Student: The target is the AMP-activated protein kinase glycogen-binding domain-containing protein, possibly just one domain of it: MDKTNKQKNKRRKITFTLEDIEAKEVHLVGNFNDWNVGAHPMKNVGNGKWRKQLALPTGKYEYKFMVDGYWMVDPANEQTCPNCFGTYNSIVSLIV

The starting minibinder is: QSLLSHFLIFVSKVPKTKRQYKKSLNLLYYWYYEVKQLEKYIEEKTYNYIISNSEIIMKEYKKIIKEYEENGGGEEEEEEGEEEEEEQ

Folding the sequences together gives this model.
Amino acid sequence: MDKTNKQKNKRRKITFTLEDIEAKEVHLVGNFNDWNVGAHPMKNVGNGKWRKQLALPTGKYEYKFMVDGYWMVDPANEQTCPNCFGTYNSIVSLIV
Amino acid sequence: QSLLSHFLIFVSKVPKTKRQYKKSLNLLYYWYYEVKQLEKYIEEKTYNYIISNSEIIMKEYKKIIKEYEENGGGEEEEEEGEEEEEEQ
Repeated sequence: MDKTNKQKNKRRKITFTLEDIEAKEVHLVGNFNDWNVGAHPMKNVGNGKWRKQLALPTGKYEYKFMVDGYWMVDPANEQTCPNCFGTYNSIVSLIV
Repeated sequence: QSLLSHFLIFVSKVPKTKRQYKKSLNLLYYWYYEVKQLEKYIEEKTYNYIISNSEIIMKEYKKIIKEYEENGGGEEEEEEGEEEEEEQ
């Protein structure tokens, strides 16, 4: 691998936000944490708003929110991909 | 392929390391909650089969992971995690 691998070590800060959700727990879950529900609890910042900031290498990432036992795509993000259940995962692409 | 076929293929791959058990457990939770959320779209026998077997397998994998941690019988390798920055 050459310079492409070194460019992938550049990390971008990204903030995931979920609004208007009354819940006990919200988790950010995706391929960046191996779909581990427990790895990235989101912070309740009040008024049904939840936030989590990550620094991720460039790349394409799939994710969902887990809201009190229910999966939810990111309603603020139109980009999705299908999954084997006939539903969708959210996608974010971090490029330069 | 059918949902049941995908489930059977997934559970047929037996993990061999603590790391593999942890990853499989994560995906099992993903499966479990998706299937529960889609109950009304899934044939009842298929739903019940996937849900009850998932619960059994999750309990077994948690036990095996705990045994690895207590006995040192598996490879202790931390996931290469993303950096977690401030949450504010």

Tutor: All structures and binding effects here are model predictions, so experiments might show something different.

Student: Is the binder mutation E34Q predicted to weaken or strengthen its grip on the target?

Tutor: Weaken it. E34, on the binder's second helix, forms a salt bridge with target K64, hydrogen bonds to T87 and rests against W71 and F85. The variant has no reliable pose. Glutamine is similar in size but neutral, which suggests that the charge matters.

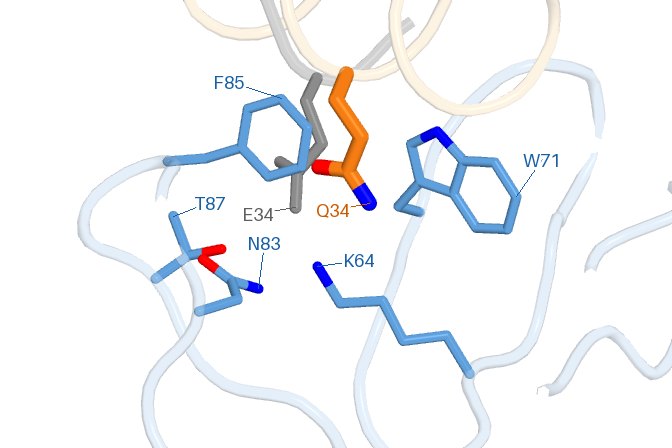
E34Q near target K64, W71, F85 and T87, with the old side chain gray, the new one orange and target residues blue. The close-ups each come from a single predicted structure, whose polar contacts are dashed; the text goes by what most predictions agree on, which may be fewer bonds.

Student: Is the target expected to be bound less tightly after E84N?

Tutor: No, about equally tightly. E84, in the binder's loop-like acidic tail, hydrogen bonds to target H40. Asparagine finds no lasting partner and the pose shifts, so that bond seems dispensable. The starting design remains the running best.

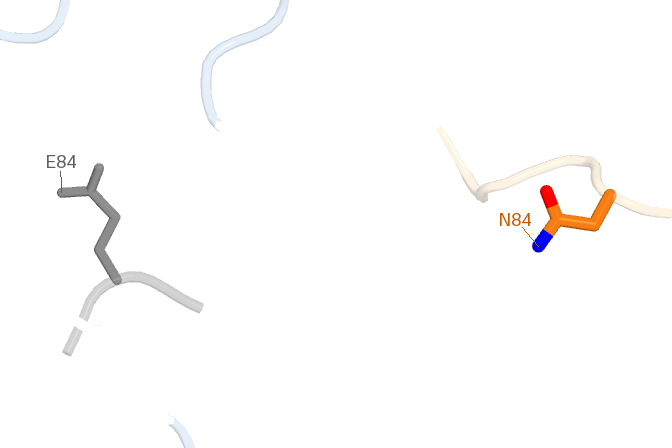
E84N, with the old binder laid onto the new pose and no target residue close enough to draw.

Student: Compare the E84D variant with the running best: which is predicted to bind more tightly?

Tutor: Neither; they look equivalent. Aspartate keeps the charge but is shorter, and it also gives up the bond to target H40. Elsewhere, binder W31 picks up target C84 while binder Y33 leaves target G69. The mutation is not kept.

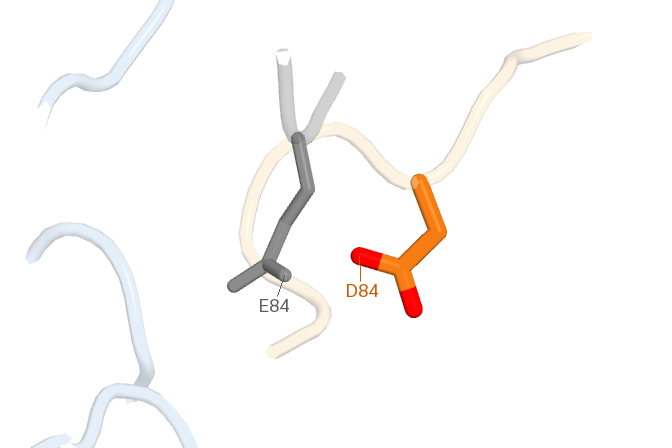
E84D, with the old binder laid onto the new pose and no target residue near enough to show.

Student: Does E85F weaken or strengthen the modelled grip?

Tutor: Neither, it is essentially unchanged. At this tail position, neither glutamate nor phenylalanine settles on the target, so the ring apparently has nothing to bury itself against. Binder W31 again reaches target C84, but the running best stays.

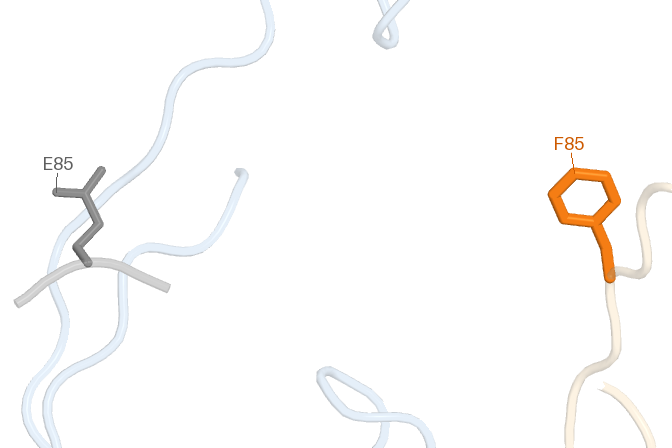
E85F, with the old binder laid onto the new pose and no target residue within drawing range.

Student: Do the predictions have the target bound less tightly after Q37V?

Tutor: Yes, less tightly. Q37, on the binder's second helix, lies against target Y70 and W71 and hydrogen bonds to the W71 backbone. Valine is shorter, has no polar group for that bond and suits helices less well. Any of these could explain why the variant's placement becomes uncertain.

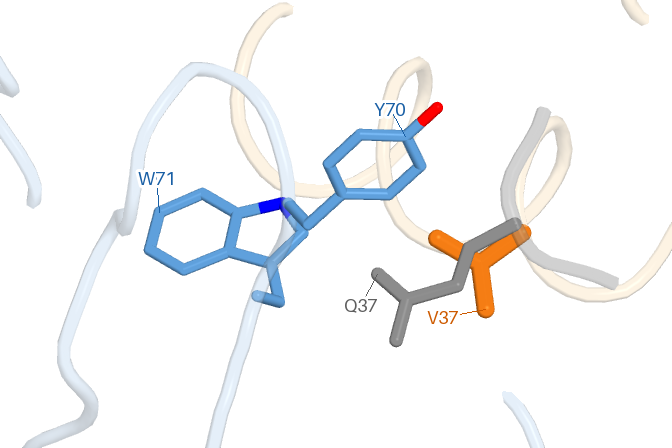
Q37V beside target Y70 and W71.

Student: Which has the tighter computed binding, the Y33E variant or the running best?

Tutor: The running best. Binder Y33, on the same helix, covers target M66, G69 and W71. Glutamate brings a charge to that largely nonpolar patch, where shedding its water is probably costly, and no convincing pose emerges.

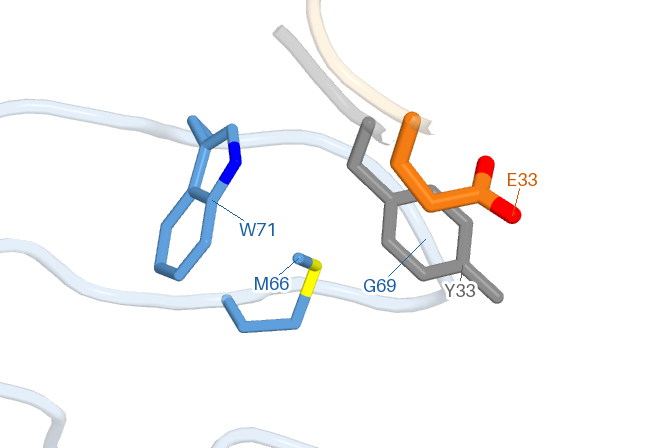
Y33E, laid onto the earlier design's pose, with target M66, G69 and W71.

Student: Are Y30Q, E82F and E87Y together predicted to weaken or strengthen the grip?

Tutor: Weaken it, leaving no dependable pose. Binder Y30 sits against target W71 and F85, with hydrogen bonds to N89 and, through backbone, to W71. The tail residues E82 and E87 have no stable contacts to lose. That makes removing the tyrosine the likeliest cause, though the mutations are not separated.

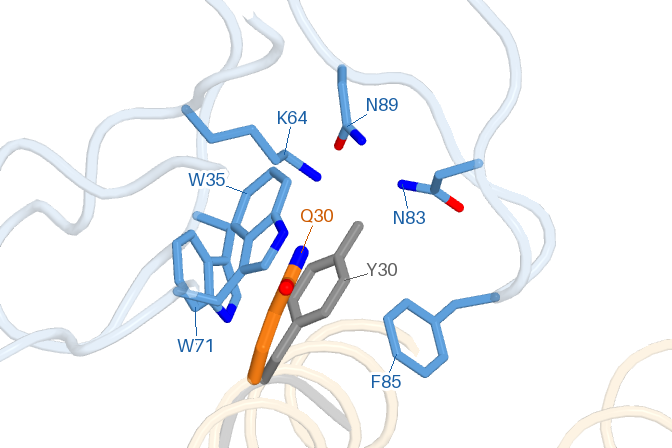
Y30Q among target W35, K64, W71, F85 and N89.

Student: Is the target expected to be held less tightly after E34I, E83D and E86P?

Tutor: Yes, less tightly, and the pose is unresolved. Isoleucine can supply neither the salt bridge to target K64 nor the hydrogen bond to T87. Binder E83 and E86 have no regular partners, so I suspect position 34, as with E34Q, without excluding the tail mutations.

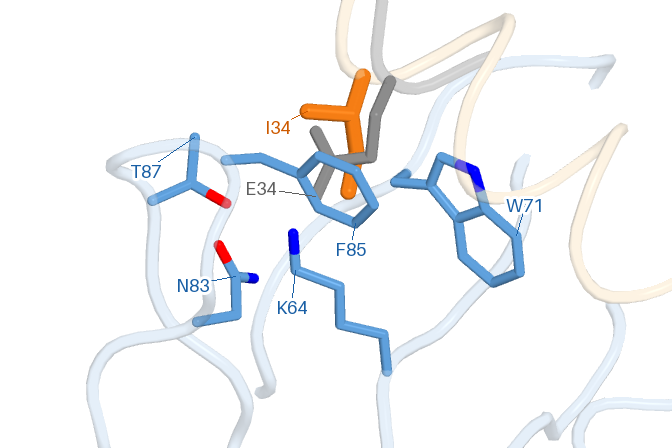
E34I near target K64, W71, F85 and T87.

Student: Compare the variant carrying Y30R and Q88W with the running best: which is predicted to bind more tightly?

Tutor: The variant, by a wide margin, and it becomes the running best. Like the tyrosine, binder R30 contacts target W71 and F85 and hydrogen bonds to N89. It drops the backbone bond to W71 but adds W35. Arginine's flat, charged tip suits aromatic rings, which may outweigh the like charge of nearby target K64.

Elsewhere, binder K23 gains target D34 and binder W31 gains C84, while binder Y33 loses G69 and W71 and binder E34 loses its bond to T87. Position 88 makes no lasting contact before or after, so R30 is the plausible driver, though it is not isolated.

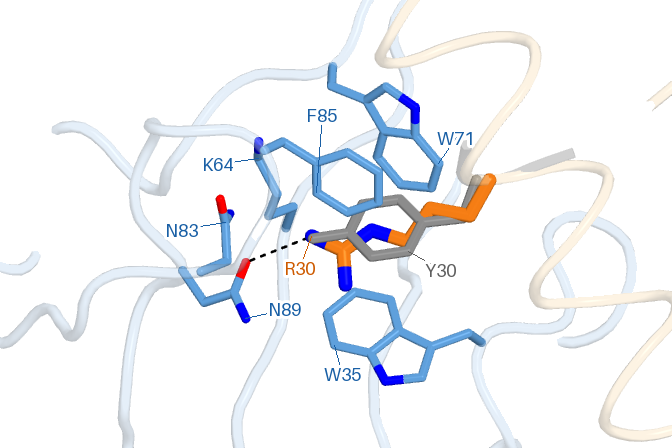
Y30R among target W35, K64, W71, F85 and N89.

Student: Does E34F weaken or strengthen the computed grip?

Tutor: It weakens it greatly, and no trustworthy pose remains. Binder E34 touches target W71 and F85, so another ring might seem suitable. But phenylalanine is bulkier and cannot pair with K64, which again points to a need for the acid.

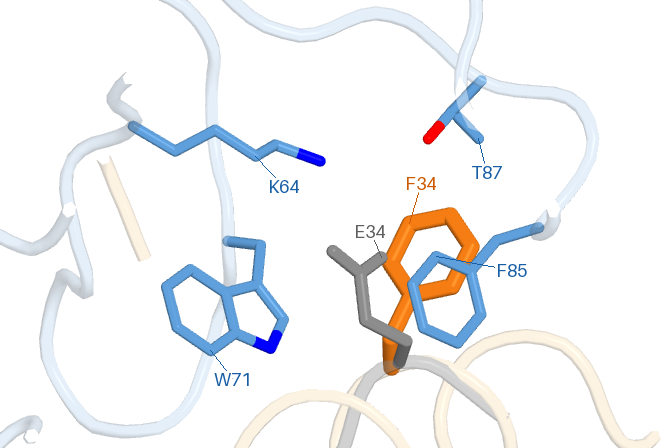
E34F, laid onto the earlier design's pose, with target K64, W71, F85 and T87.

Student: Is the target predicted to be bound less tightly after R30Q, E85K and W88L?

Tutor: Yes, much less tightly, with no clear pose. Glutamine lacks the reach and charge that binder R30 brings to target W35, W71 and F85. Binder E85 and W88 have no settled contacts, so position 30 is the main suspect, although all three change together.

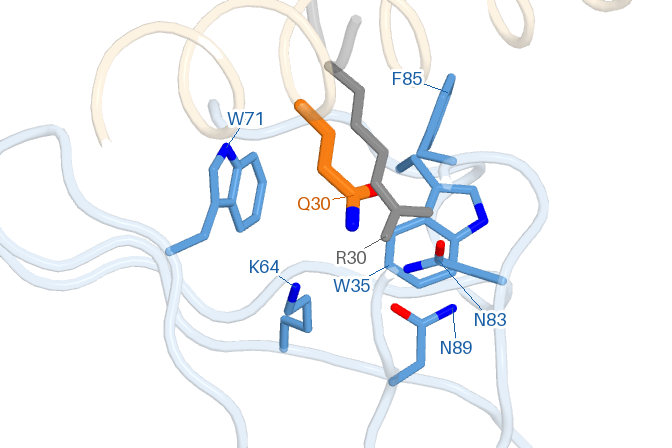
R30Q with target W35, K64, W71, F85 and N89.

Student: Which binds more tightly in the predictions, the N26Y variant or the running best?

Tutor: The N26Y variant, which takes over as running best. N26, on the binder's second helix, hydrogen bonds to the backbone of target D34 and touches W35 and N36. Tyrosine concentrates on N36, both lying against it and hydrogen bonding to it. The contacts alone do not show why that trade is favorable.

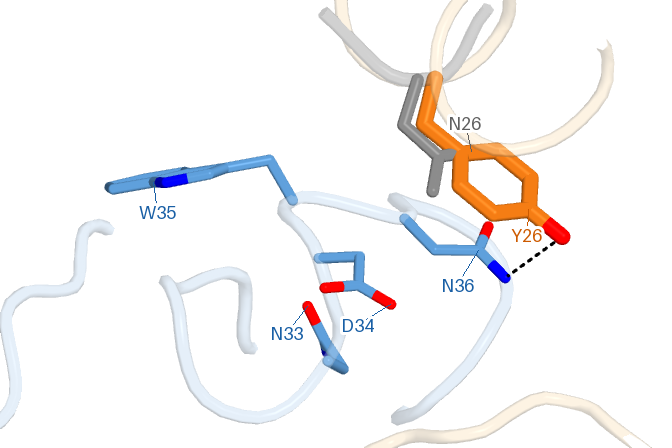
N26Y beside target N33, D34, W35 and N36.

Student: Are Y33M and E86L expected to weaken or strengthen the grip?

Tutor: Weaken it sharply, with the binder no longer placed reliably. Binder Y33 now rests on target M66 and W71, while E86 only grazes A55. Methionine is nonpolar, but its flexible chain may fit that patch poorly. A greasy leucine in the tail could also contribute.

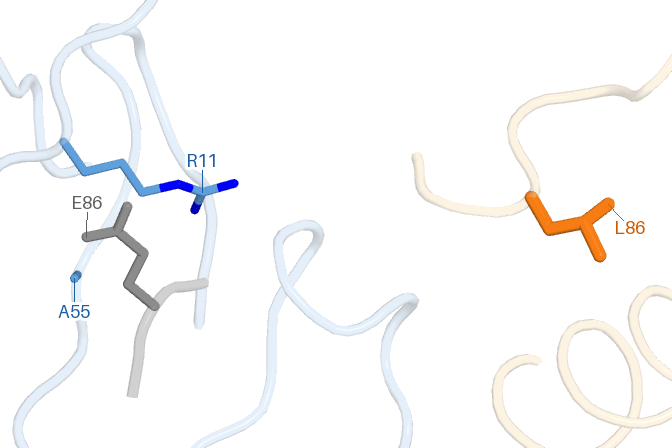
E86L, laid onto the earlier design's pose, with target R11 and A55.

Student: Is the modelled binding less tight after L27F and G81Y?

Tutor: Yes, far less tight. On the second helix, binder L27 touches target W35, and phenylalanine keeps that contact and adds F85. In the tail, G81 only brushes target F32, whereas tyrosine lies against P57. These added contacts do not explain the loss, and neither mutation can be singled out.

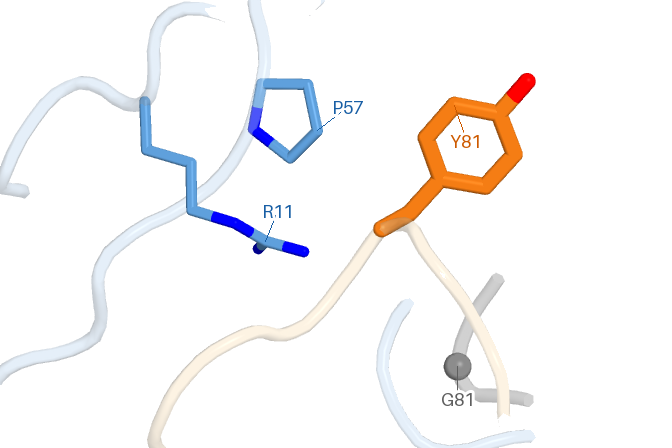
G81Y, with the old binder laid onto the new pose, near target R11 and P57.

Student: Compare the R30K variant with the running best: which is predicted to hold the target more tightly?

Tutor: The running best, by far; the variant has no credible pose. Lysine keeps the positive charge, so charge alone is not enough. Arginine and tyrosine both offer a broad, flat group that lies against target W71 and F85 and hydrogen bonds to N89. Lysine probably cannot do both while also sitting near target K64.

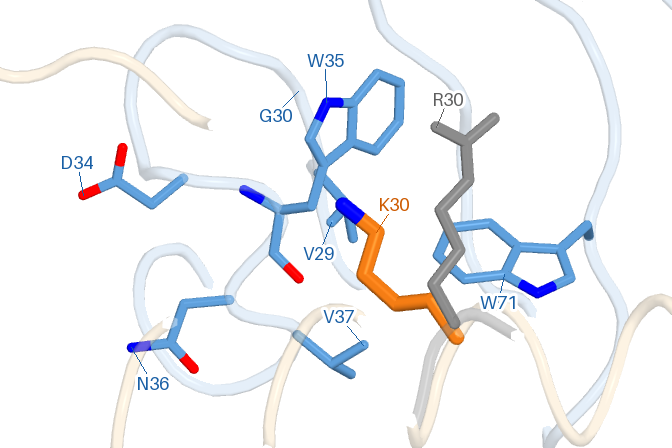
R30K, laid onto the earlier design's pose, with target residues including D34, W35, N36 and W71.

Student: Do Y26H, Q37L and L38Q weaken or strengthen the predicted grip?

Tutor: They weaken it greatly and leave the pose in doubt. Beforehand, binder Y26 bonds to target N36, Q37 bonds to the W71 backbone, and L38, further along the helix, touches F85 and T87. Leucine cannot make the Q37 bond, which echoes Q37V, but the other mutations may share the blame.

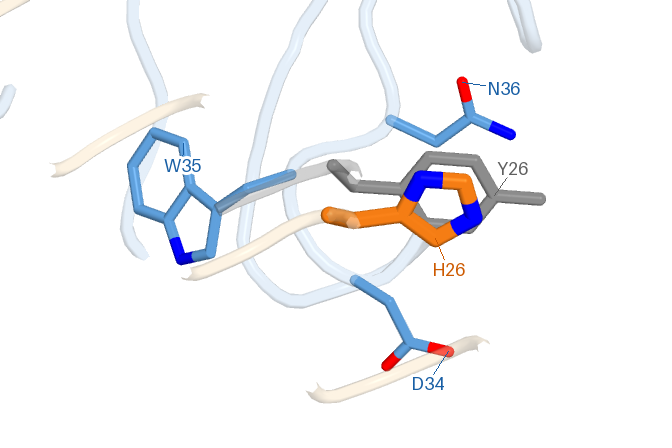
Y26H beside target D34, W35 and N36.

Student: Is the target expected to be bound less tightly after Y26N, Y33L and L38Q?

Tutor: No, much more tightly, and this becomes the running best. Binder N26 regains its bond to the target D34 backbone and its contact with W35, still touching N36. L33 covers target M66 and W71 as tyrosine did. Q38 still touches target T87 but now hydrogen bonds to the F85 backbone instead of simply resting on that residue.

The pose shifts, binder E34 recovers its bond to T87, and binder E85 forms a salt bridge with target R11. No single mutation earns the credit. Since N26Y helped on its own, the return to asparagine may not be contributing at all. L38Q is evidently acceptable in this company, despite its presence in the previous variant.

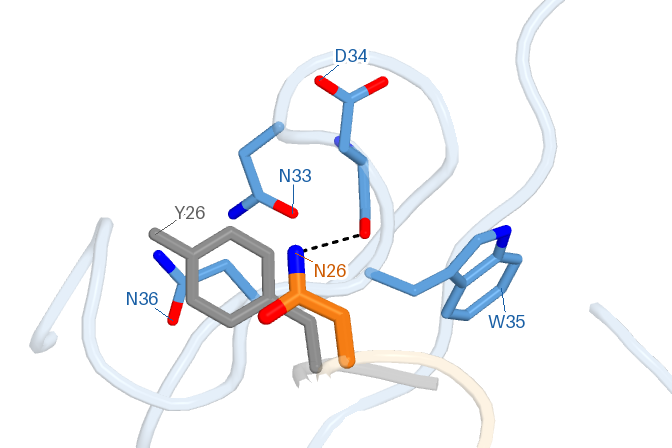
Y26N beside target N33, D34, W35 and N36.

Student: Which has the tighter computed binding, the E85R variant or the running best?

Tutor: Neither; they look alike, so E85 stays. Reversing this tail charge removes the salt bridge to target R11. The pose shifts and the arginine only skims target N31 and K60, suggesting that the bridge adds little.

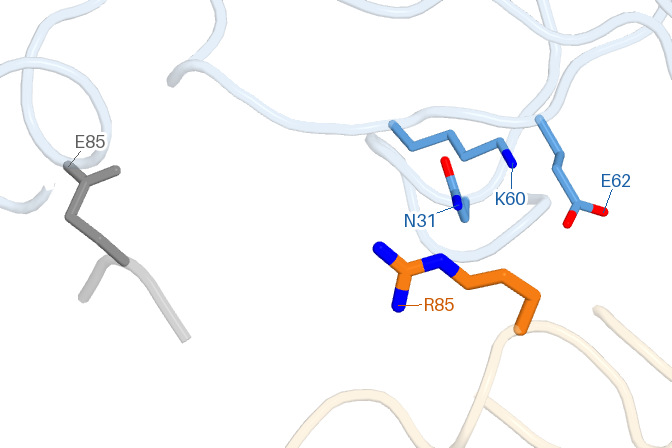
E85R, with the old binder laid onto the new pose, near target N31, K60 and E62.

Student: Are H6F, E34L and Q37L predicted to weaken or strengthen the grip?

Tutor: Weaken it severely, with no well-defined pose. H6, on the binder's first helix, touches target C84. The leucines cannot reproduce the bonds from binder E34 to target K64 and T87, or from binder Q37 to the W71 backbone. Earlier single mutations make those losses the likely cause, while the effect of H6F is unknown.

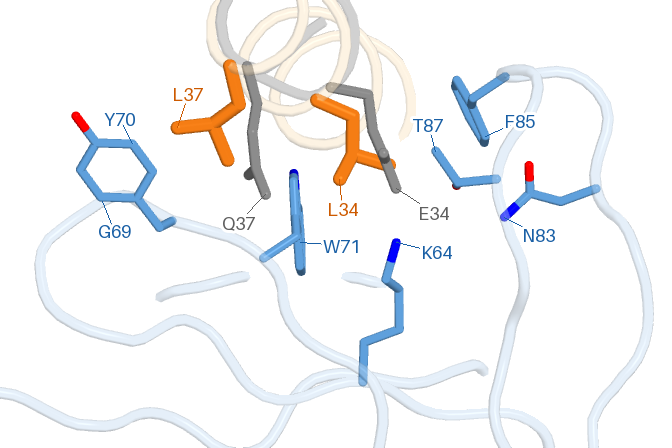
E34L and Q37L, laid onto the earlier design's pose, with target residues including K64, Y70, W71, F85 and T87.

Student: Which design comes out best overall?

Tutor: The one carrying Y30R, Y33L, L38Q and Q88W, with position 26 back at asparagine. It is predicted to bind far more tightly than the start, with a confidently modelled interface. Its sequence is: QSLLSHFLIFVSKVPKTKRQYKKSLNLLYRWYLEVKQQEKYIEEKTYNYIISNSEIIMKEYKKIIKEYEENGGGEEEEEEGEEEEEEW

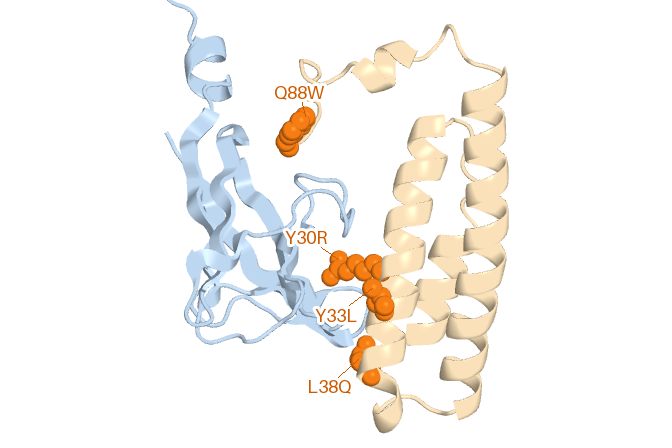
The whole final complex, with the target pale blue, the binder pale orange and side chains that differ from the start as orange spheres.

Student: What does this target want from a binder?

Tutor: The predictions favor a helix laid across target W35, W71 and F85, with polar groups placed among those rings. At binder position 34 they favor glutamate, paired with target K64, and at 37 glutamine, bonded to the W71 backbone. Position 30 seems to need a broad, flat side chain that also bonds to target N89, with arginine in the best design.

Binder position 33 suits leucine or tyrosine over target M66 and W71. Position 38 accommodates leucine or a glutamine that bonds to the target F85 backbone, and position 26 takes asparagine or tyrosine beside target N36. Binder L3, L27 and W31 add nonpolar contacts with target F85 or W35.

The predictions argue against neutral replacements at 34, small or greasy ones at 37, lysine and probably glutamine at 30, and glutamate and possibly methionine at 33. Single mutations at tail positions 84 and 85 make little predicted difference. Above all, avoid trading the helix's polar bonds for extra hydrophobic surface just because the target is rich in aromatic rings.